Substitutions in a minibinder against tRNA-specific adenosine deaminase

A phenylalanine on a surface loop marks this site on the tRNA-specific adenosine deaminase of Corynebacterium, with a strand and further loops supplying both acidic and basic side chains. A 67-residue minibinder meets the site with two helices.

Target sequence: MREAIAIARTTPPGDVPVGAIVYGPGGEVVGVGTNRRLANCDPTAHAEVEAIRQAAKNLGTWRLDGCELVVTLEPCTMCAGAILGARVSSLVFGAFEPKTGAVGSVLDALRDPRHLHTVEVRGGVLEAATSQLMSTFFNGLRD

Starting binder: MKKLKRKLFPIVRKQKMAVTRKIARFYERVRLKIKSKRLKKRFSRRMDRIFYKVHRKFQRVLRKLKV

Predicted starting complex, target first:
């Protein structure tokens, strides 16, 4: 999680500071991502999607089975779908997102027993530190 | 009736988040004590069902309170 927090701090100015890392089956970093919606003019450029795309390119495959995604903020509905579609085996997230979170807050798009692919989920990991990233960003906007 | 639903909705939503966070902390504490990968995976699947059941129970209540 601390590595994903460091990635979040490199988020382009104006974008919400979310960091994501995909670890390969051996524990190696195979993808990293930050939010880039504003920077790339891309409404789908969330940290999770960027990290998944990079990991797939680096591994030369669309399947990320055996991989773990670590992200500083609870995935939204779009990113939960990307996690399932990529066959990611494990998700670790930091702060819960009560307004848009799709892994236990607003929705639970990953733990529905009707899914054929199972994702191991851990949430609230280093929640204090990951929540501070969000608070610092939004407080800065009010100033 | 509508007035009461508007007051209760955010209270119940906050309760859901508090319960979810408590279960997540319990999950992390117990997971650290499990040494076997096989037992960790079984525990994880059990906890996934618990998280989903809690989510569904609260969503049933919140749906009734939605104005």

All structures and binding effects here are computed, and none has been checked by experiment. Substitutions are in the binder, each made on the working design, the best so far, and compared with it.

1. Problem: H55, on helix 2, rests against target L107 and D108. What does H55R do? Solution: The calculation strongly disfavors it and finds no reliable pose. A compact ring probably suits this loop better than a long, charged chain.

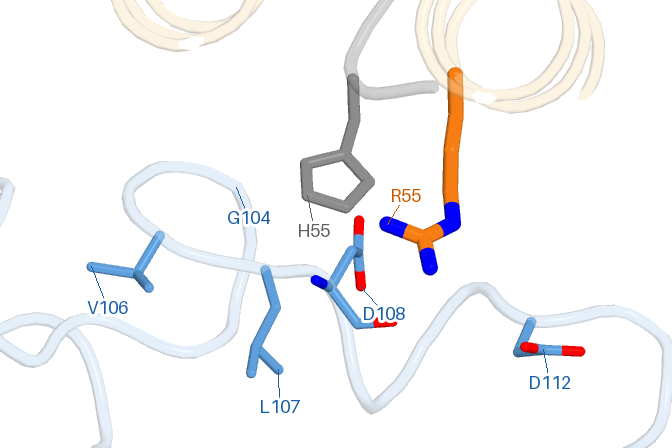
H55R, with the old side chain gray, the new one orange, and target residues including L107 and D108 blue. Here and below, any dashes link polar atoms that lie close in one sampled model; the text counts only contacts that most of the models share.

2. Problem: R31, on helix 1, forms a salt bridge with target E120 and lies against target R122. How does R31Y fare? Solution: The modelled interface improves, and R31Y is kept. Tyrosine hydrogen-bonds to E120 and touches both residues, while binder Y27 gains a hydrogen bond to the target's V121 backbone. Removing a positive charge beside R122 likely helps.

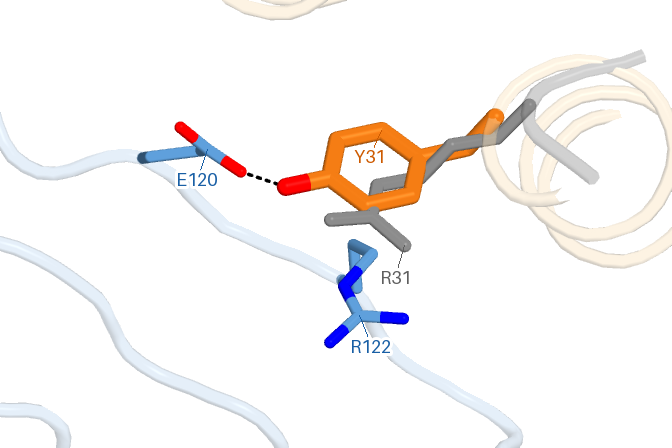
R31Y beside target E120 and R122.

3. Problem: Y52, on helix 2, contacts target D108, R111, D112 and P113, hydrogen-bonding to D112. What follows from Y52E? Solution: The modelled interface deteriorates sharply, leaving no dependable pose. The two aspartates probably repel glutamate, which also lacks the ring's packing surface.

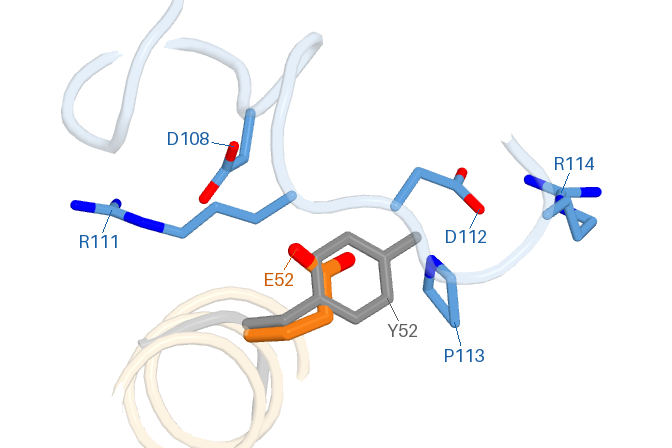
Y52E overlaid on the earlier pose, near target D108, R111, D112 and P113.

4. Problem: M17, on helix 1, nestles against target F96 and S105. What about M17H? Solution: It is heavily disfavored, and the binder cannot be placed with confidence. Flexible, nonpolar methionine presumably fits against F96 better than a polar ring.

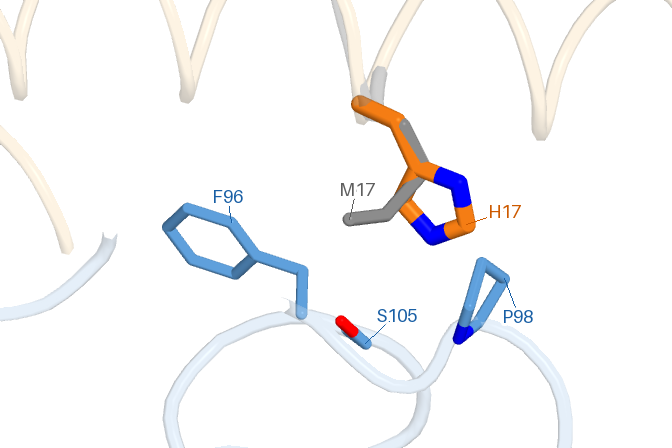
M17H on the earlier pose, with target F96, P98 and S105.

5. Problem: F51, on helix 2, leans on target R111. How does F51L compare? Solution: The modelled interaction gets stronger, so F51L joins the working design. Leucine still meets R111, while binder Y27 now packs against target V121 and binder D48 hydrogen-bonds to its backbone. The smaller side chain may let these neighbors settle closer.

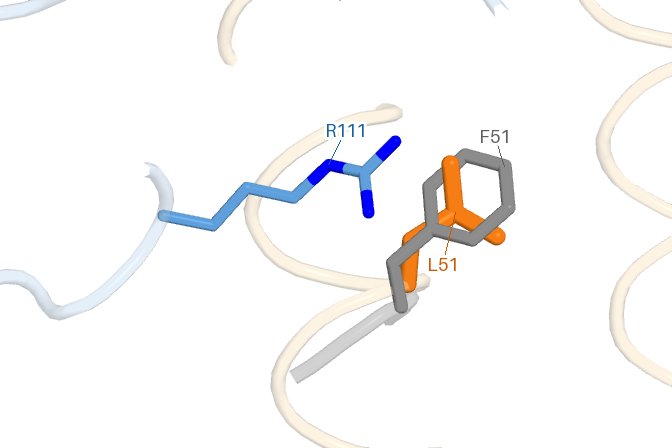
F51L beside target R111.

6. Problem: T20, on helix 1, touches target F96. What is the effect of T20W? Solution: The modelled interaction gets much weaker. Tryptophan keeps F96 and also reaches target G104, so the contacts leave the loss unexplained, though crowding is possible.

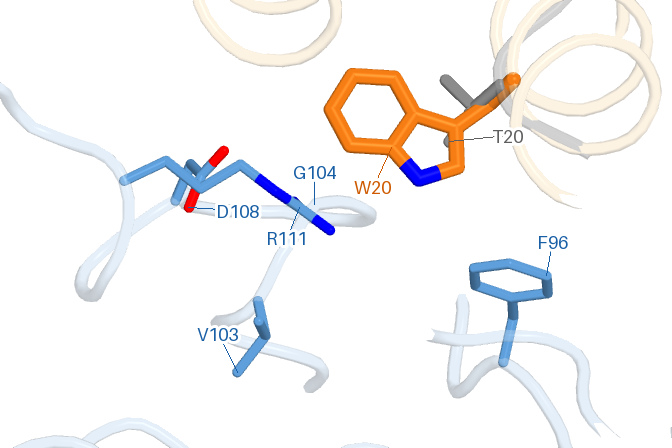
T20W among target F96, V103, G104, D108 and R111.

7. Problem: Y52 lies across target D108, R111, D112 and P113. What happens with Y52R? Solution: The modelled interface is about as good, and tyrosine stays. Arginine retains only R111 and P113. Elsewhere, binder M17 gains target P98, and binder D48 loses its bond to target V121. A long, positive chain near the aspartates may offset the missing contacts.

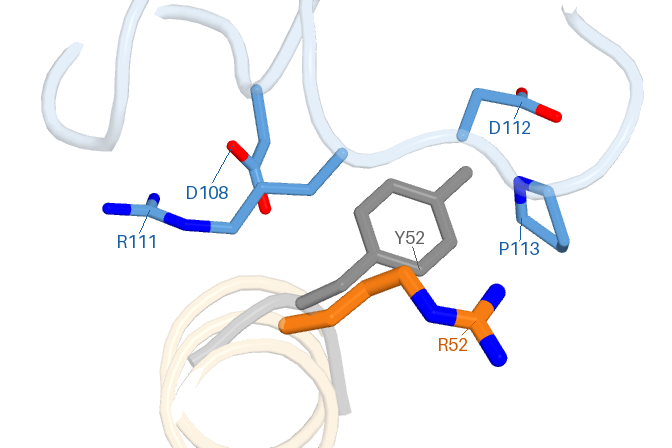
Y52R with target D108, R111, D112 and P113.

8. Problem: E28, on helix 1, forms a salt bridge with target R122 and touches target V125, while L51 meets target R111. How does E28R+L51P fare? Solution: The calculation strongly disfavors the pair, and no credible pose emerges. Charge reversal could repel R122 and proline could disrupt helix 2, but their effects cannot be separated.

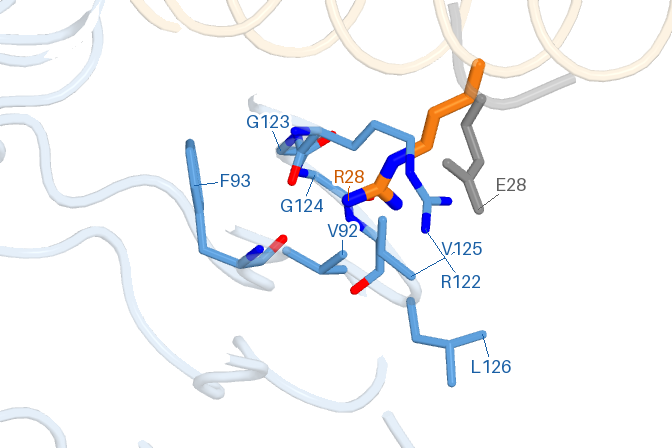
E28R on the earlier pose, near target R122 and V125.

9. Problem: E28 pairs with target R122, and S44, on helix 2, touches target E120. What does E28R+S44K do? Solution: The modelled interface deteriorates badly, with no settled placement. Reversing the charge at 28 is the suspect shared with design 8, although S44K may contribute.

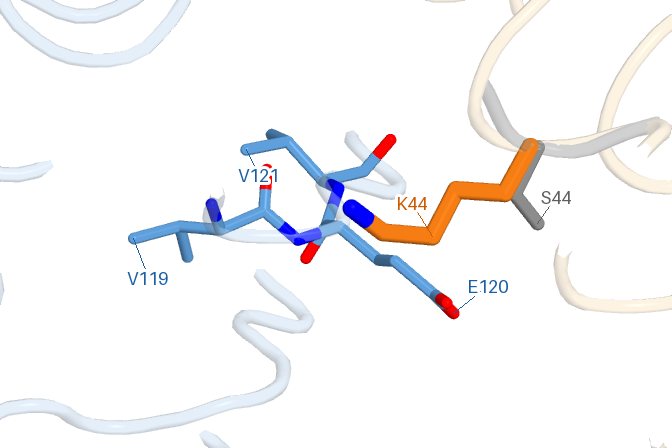
S44K on the earlier pose, beside target V119, E120 and V121.

10. Problem: E28 contacts target R122 and V125. What comes of the nonpolar substitution E28L? Solution: The modelled interaction gets far weaker, and the pose becomes uncertain. Leucine brings no repelling charge, so losing the salt bridge appears costly in itself.

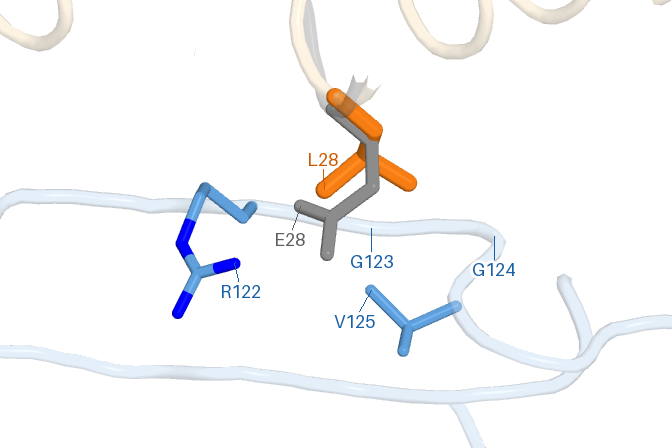
E28L on the earlier pose, along target R122 to V125.

11. Problem: L51 touches target R111, and H55 touches target L107 and D108. How does L51F+H55F compare? Solution: The calculation disfavors it. Both positions keep their partners, and F55 adds target G104 and V106. However, binder K16 loses a hydrogen bond to the G104 backbone, and binder Y27 and D48 lose the V121 contacts gained in design 5. Undoing F51L may explain the decline, leaving the effect of H55F unclear.

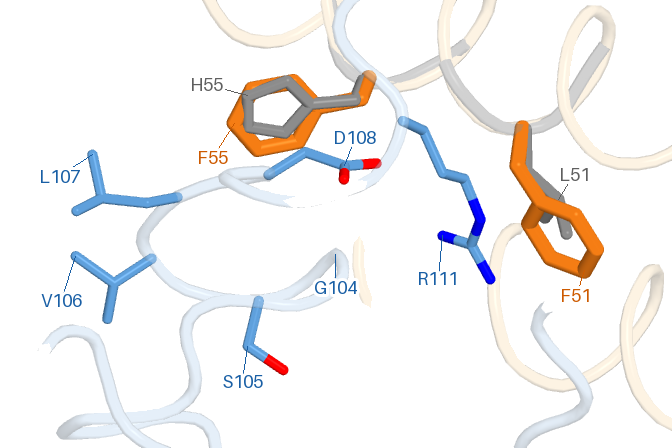
L51F+H55F with target G104 to D108 and R111.

12. Problem: R49, on helix 2, grazes target P113, while Y52 covers that loop and bonds to target D112. What about R49Y+Y52N? Solution: The modelled interface deteriorates greatly, without a trustworthy pose. Asparagine may be too short to span the loop as tyrosine or arginine can, but R49Y could share the blame.

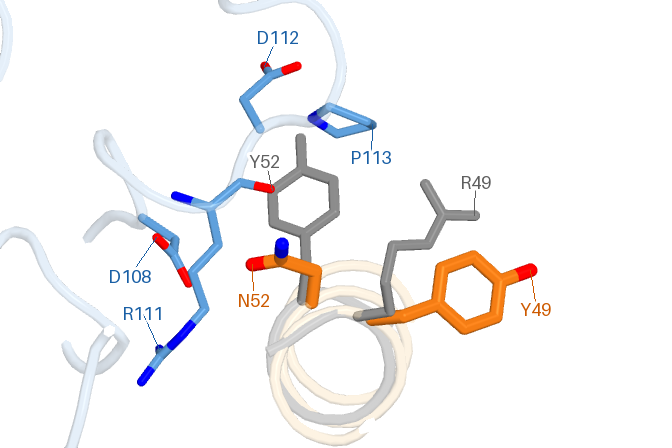
R49Y+Y52N on the earlier pose, with target D108, R111, D112 and P113.

13. Problem: A24, on helix 1, sits against target F96. What does A24H change? Solution: The modelled interaction gets weaker. Histidine keeps F96 and adds hydrogen bonds to target R111 and the G123 backbone, but binder E28 loses target V125. Accommodating the ring may cost more than these bonds return.

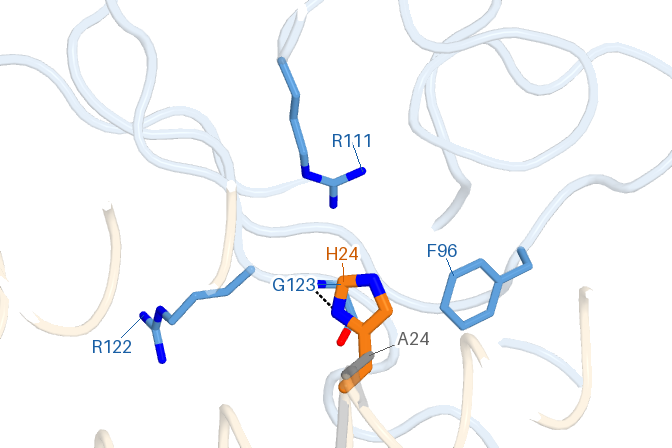
A24H among target F96, R111, R122 and G123.

14. Problem: On helix 2, K41 brushes target E120, while D48 forms a salt bridge with target R111 and bonds to the V121 backbone. How does K41I+D48E fare? Solution: It is strongly disfavored, and no convincing pose is found. Glutamate's extra carbon might misalign the contacts at 48, though neither substitution is tested alone.

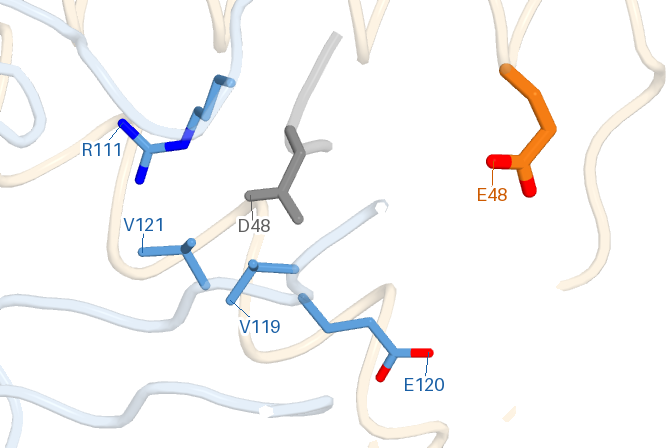
D48E on the earlier pose, near target R111 and V121.

15. Problem: R13, on helix 1, skims target P98, and D48 links target R111 and V121. What follows from R13F+D48N? Solution: The calculation favors the pair, and both enter the working design. F13 lies against target P98 and S105, and N48 hydrogen-bonds to R111 and the V121 backbone, although binder K16 loses its bond to target G104. The gain could come from the ring's packing, the amide's bonding or both.

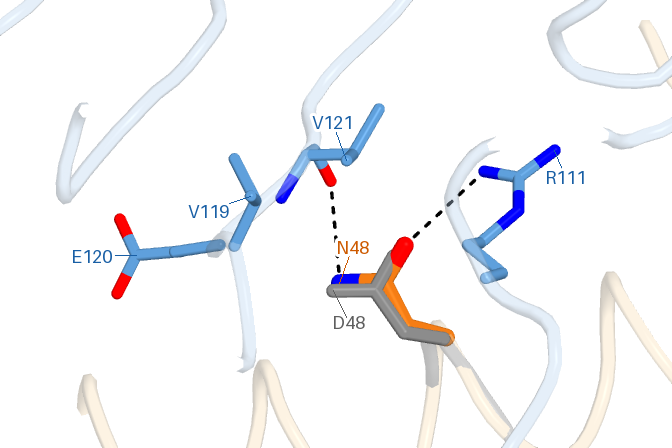
D48N with target R111 and V119 to V121.

16. Problem: E28 still meets target R122 and V125. What is the effect of E28K? Solution: The modelled interface deteriorates severely, and the binder has no assured position. Lysine puts like charges together, and all the variants at 28 suggest that R122 needs an acidic partner.

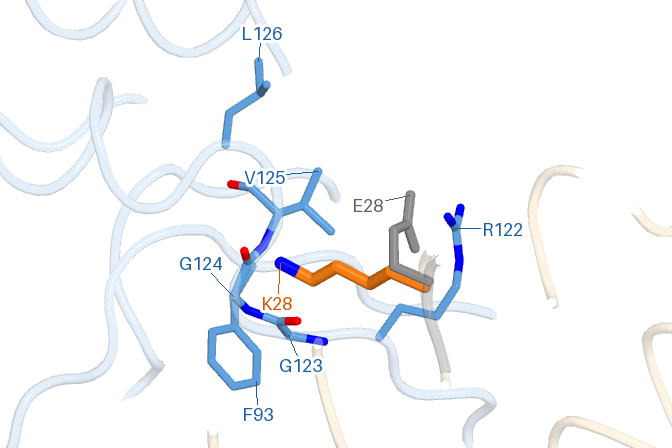
E28K on the earlier pose, near target R122 and V125.

17. Problem: F13 covers target P98 and S105, and T20 touches target F96. What happens with F13S+T20Q? Solution: The modelled interaction gets much weaker. The binder adopts another pose, in which S13 has no consistent partner and Q20 touches P98 and bonds to its backbone. Losing the ring is a plausible cause, but it is not isolated.

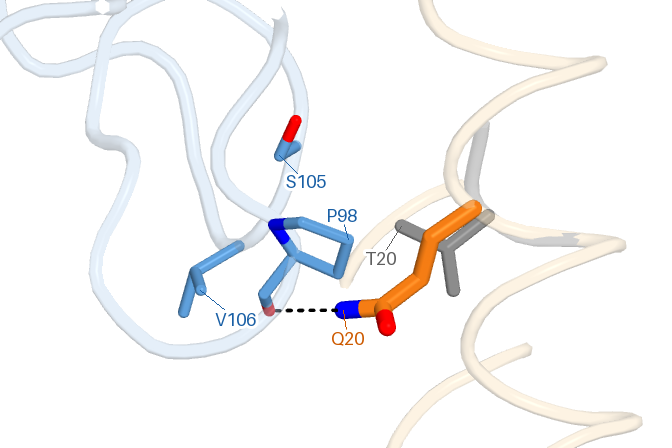
T20Q near target P98, S105 and V106, with the old binder overlaid on the new pose.

18. Problem: K16, on helix 1, hydrogen-bonds to the target's S105 backbone. How does K16H compare? Solution: The calculation heavily disfavors it. The pose shifts, H16 only grazes target I7, and binder E28 loses target V125. Histidine probably lacks the reach to hold the loop backbone.

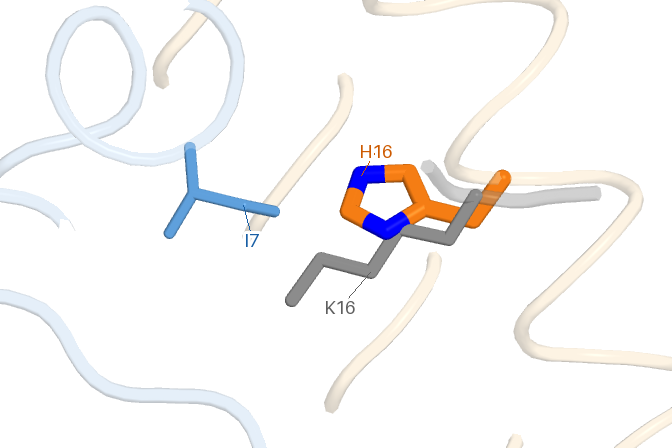
K16H near target I7, with the old binder overlaid on the new pose.

19. Problem: T20 rests on target F96. What does T20E do? Solution: The modelled interaction is essentially unchanged, and threonine stays. Glutamate touches target G104 instead, and binder K16 regains its bond to that backbone, apparently an even trade.

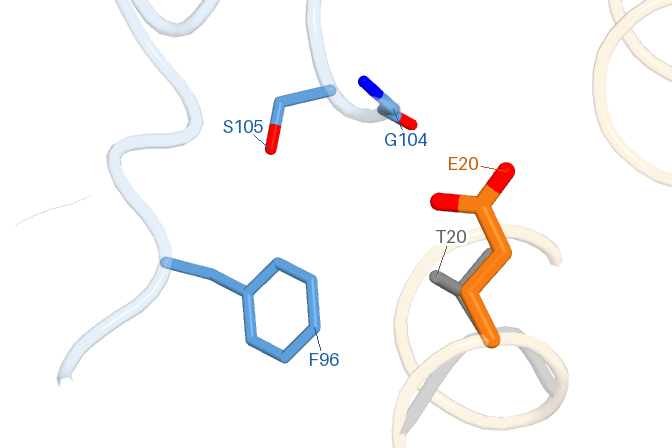
T20E with target F96, G104 and S105.

The best design overall is design 15, carrying R13F+R31Y+D48N+F51L. The calculation favors it by a wide margin over the start and predicts its interface with confidence.

Final binder: MKKLKRKLFPIVFKQKMAVTRKIARFYERVYLKIKSKRLKKRFSRRMNRILYKVHRKFQRVLRKLKV

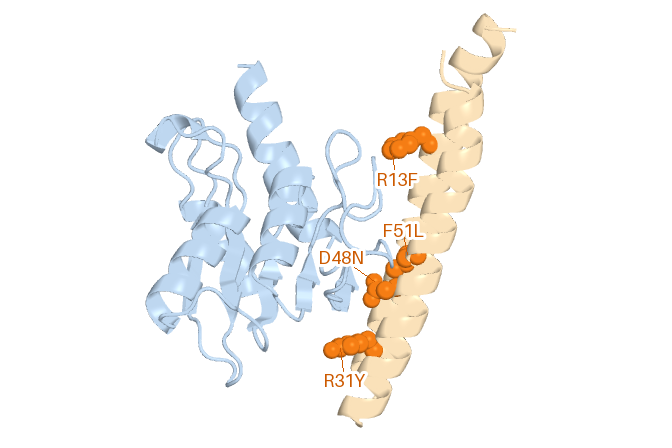
The final complex, with the target pale blue, the binder pale orange and side chains that differ from the start as orange spheres.

On helix 1, the predictions favor nonpolar packing around target F96, from a flexible M17 and a small A24. They also favor a long hydrogen-bond donor, K16, for the target's S105 backbone, and an acid at 28 with a neutral tyrosine at 31 for target R122 and E120. In the final model, binder F13 covers target P98, and binder R21, never varied, pairs with target E127.

On helix 2, they favor leucine over phenylalanine at 51, tyrosine or arginine at 52 against target R111 and P113, and histidine over arginine at 55. A short polar residue at 48 links target R111 and V121, with asparagine favored when accompanied by F13.

The predictions argue against removing the acid at 28, adding one at 52, placing tryptophan at 20, or putting histidine at 16, 17 or 24. Extra contacts alone are a poor guide here, since several larger side chains touch more of the target in designs predicted to bind less well.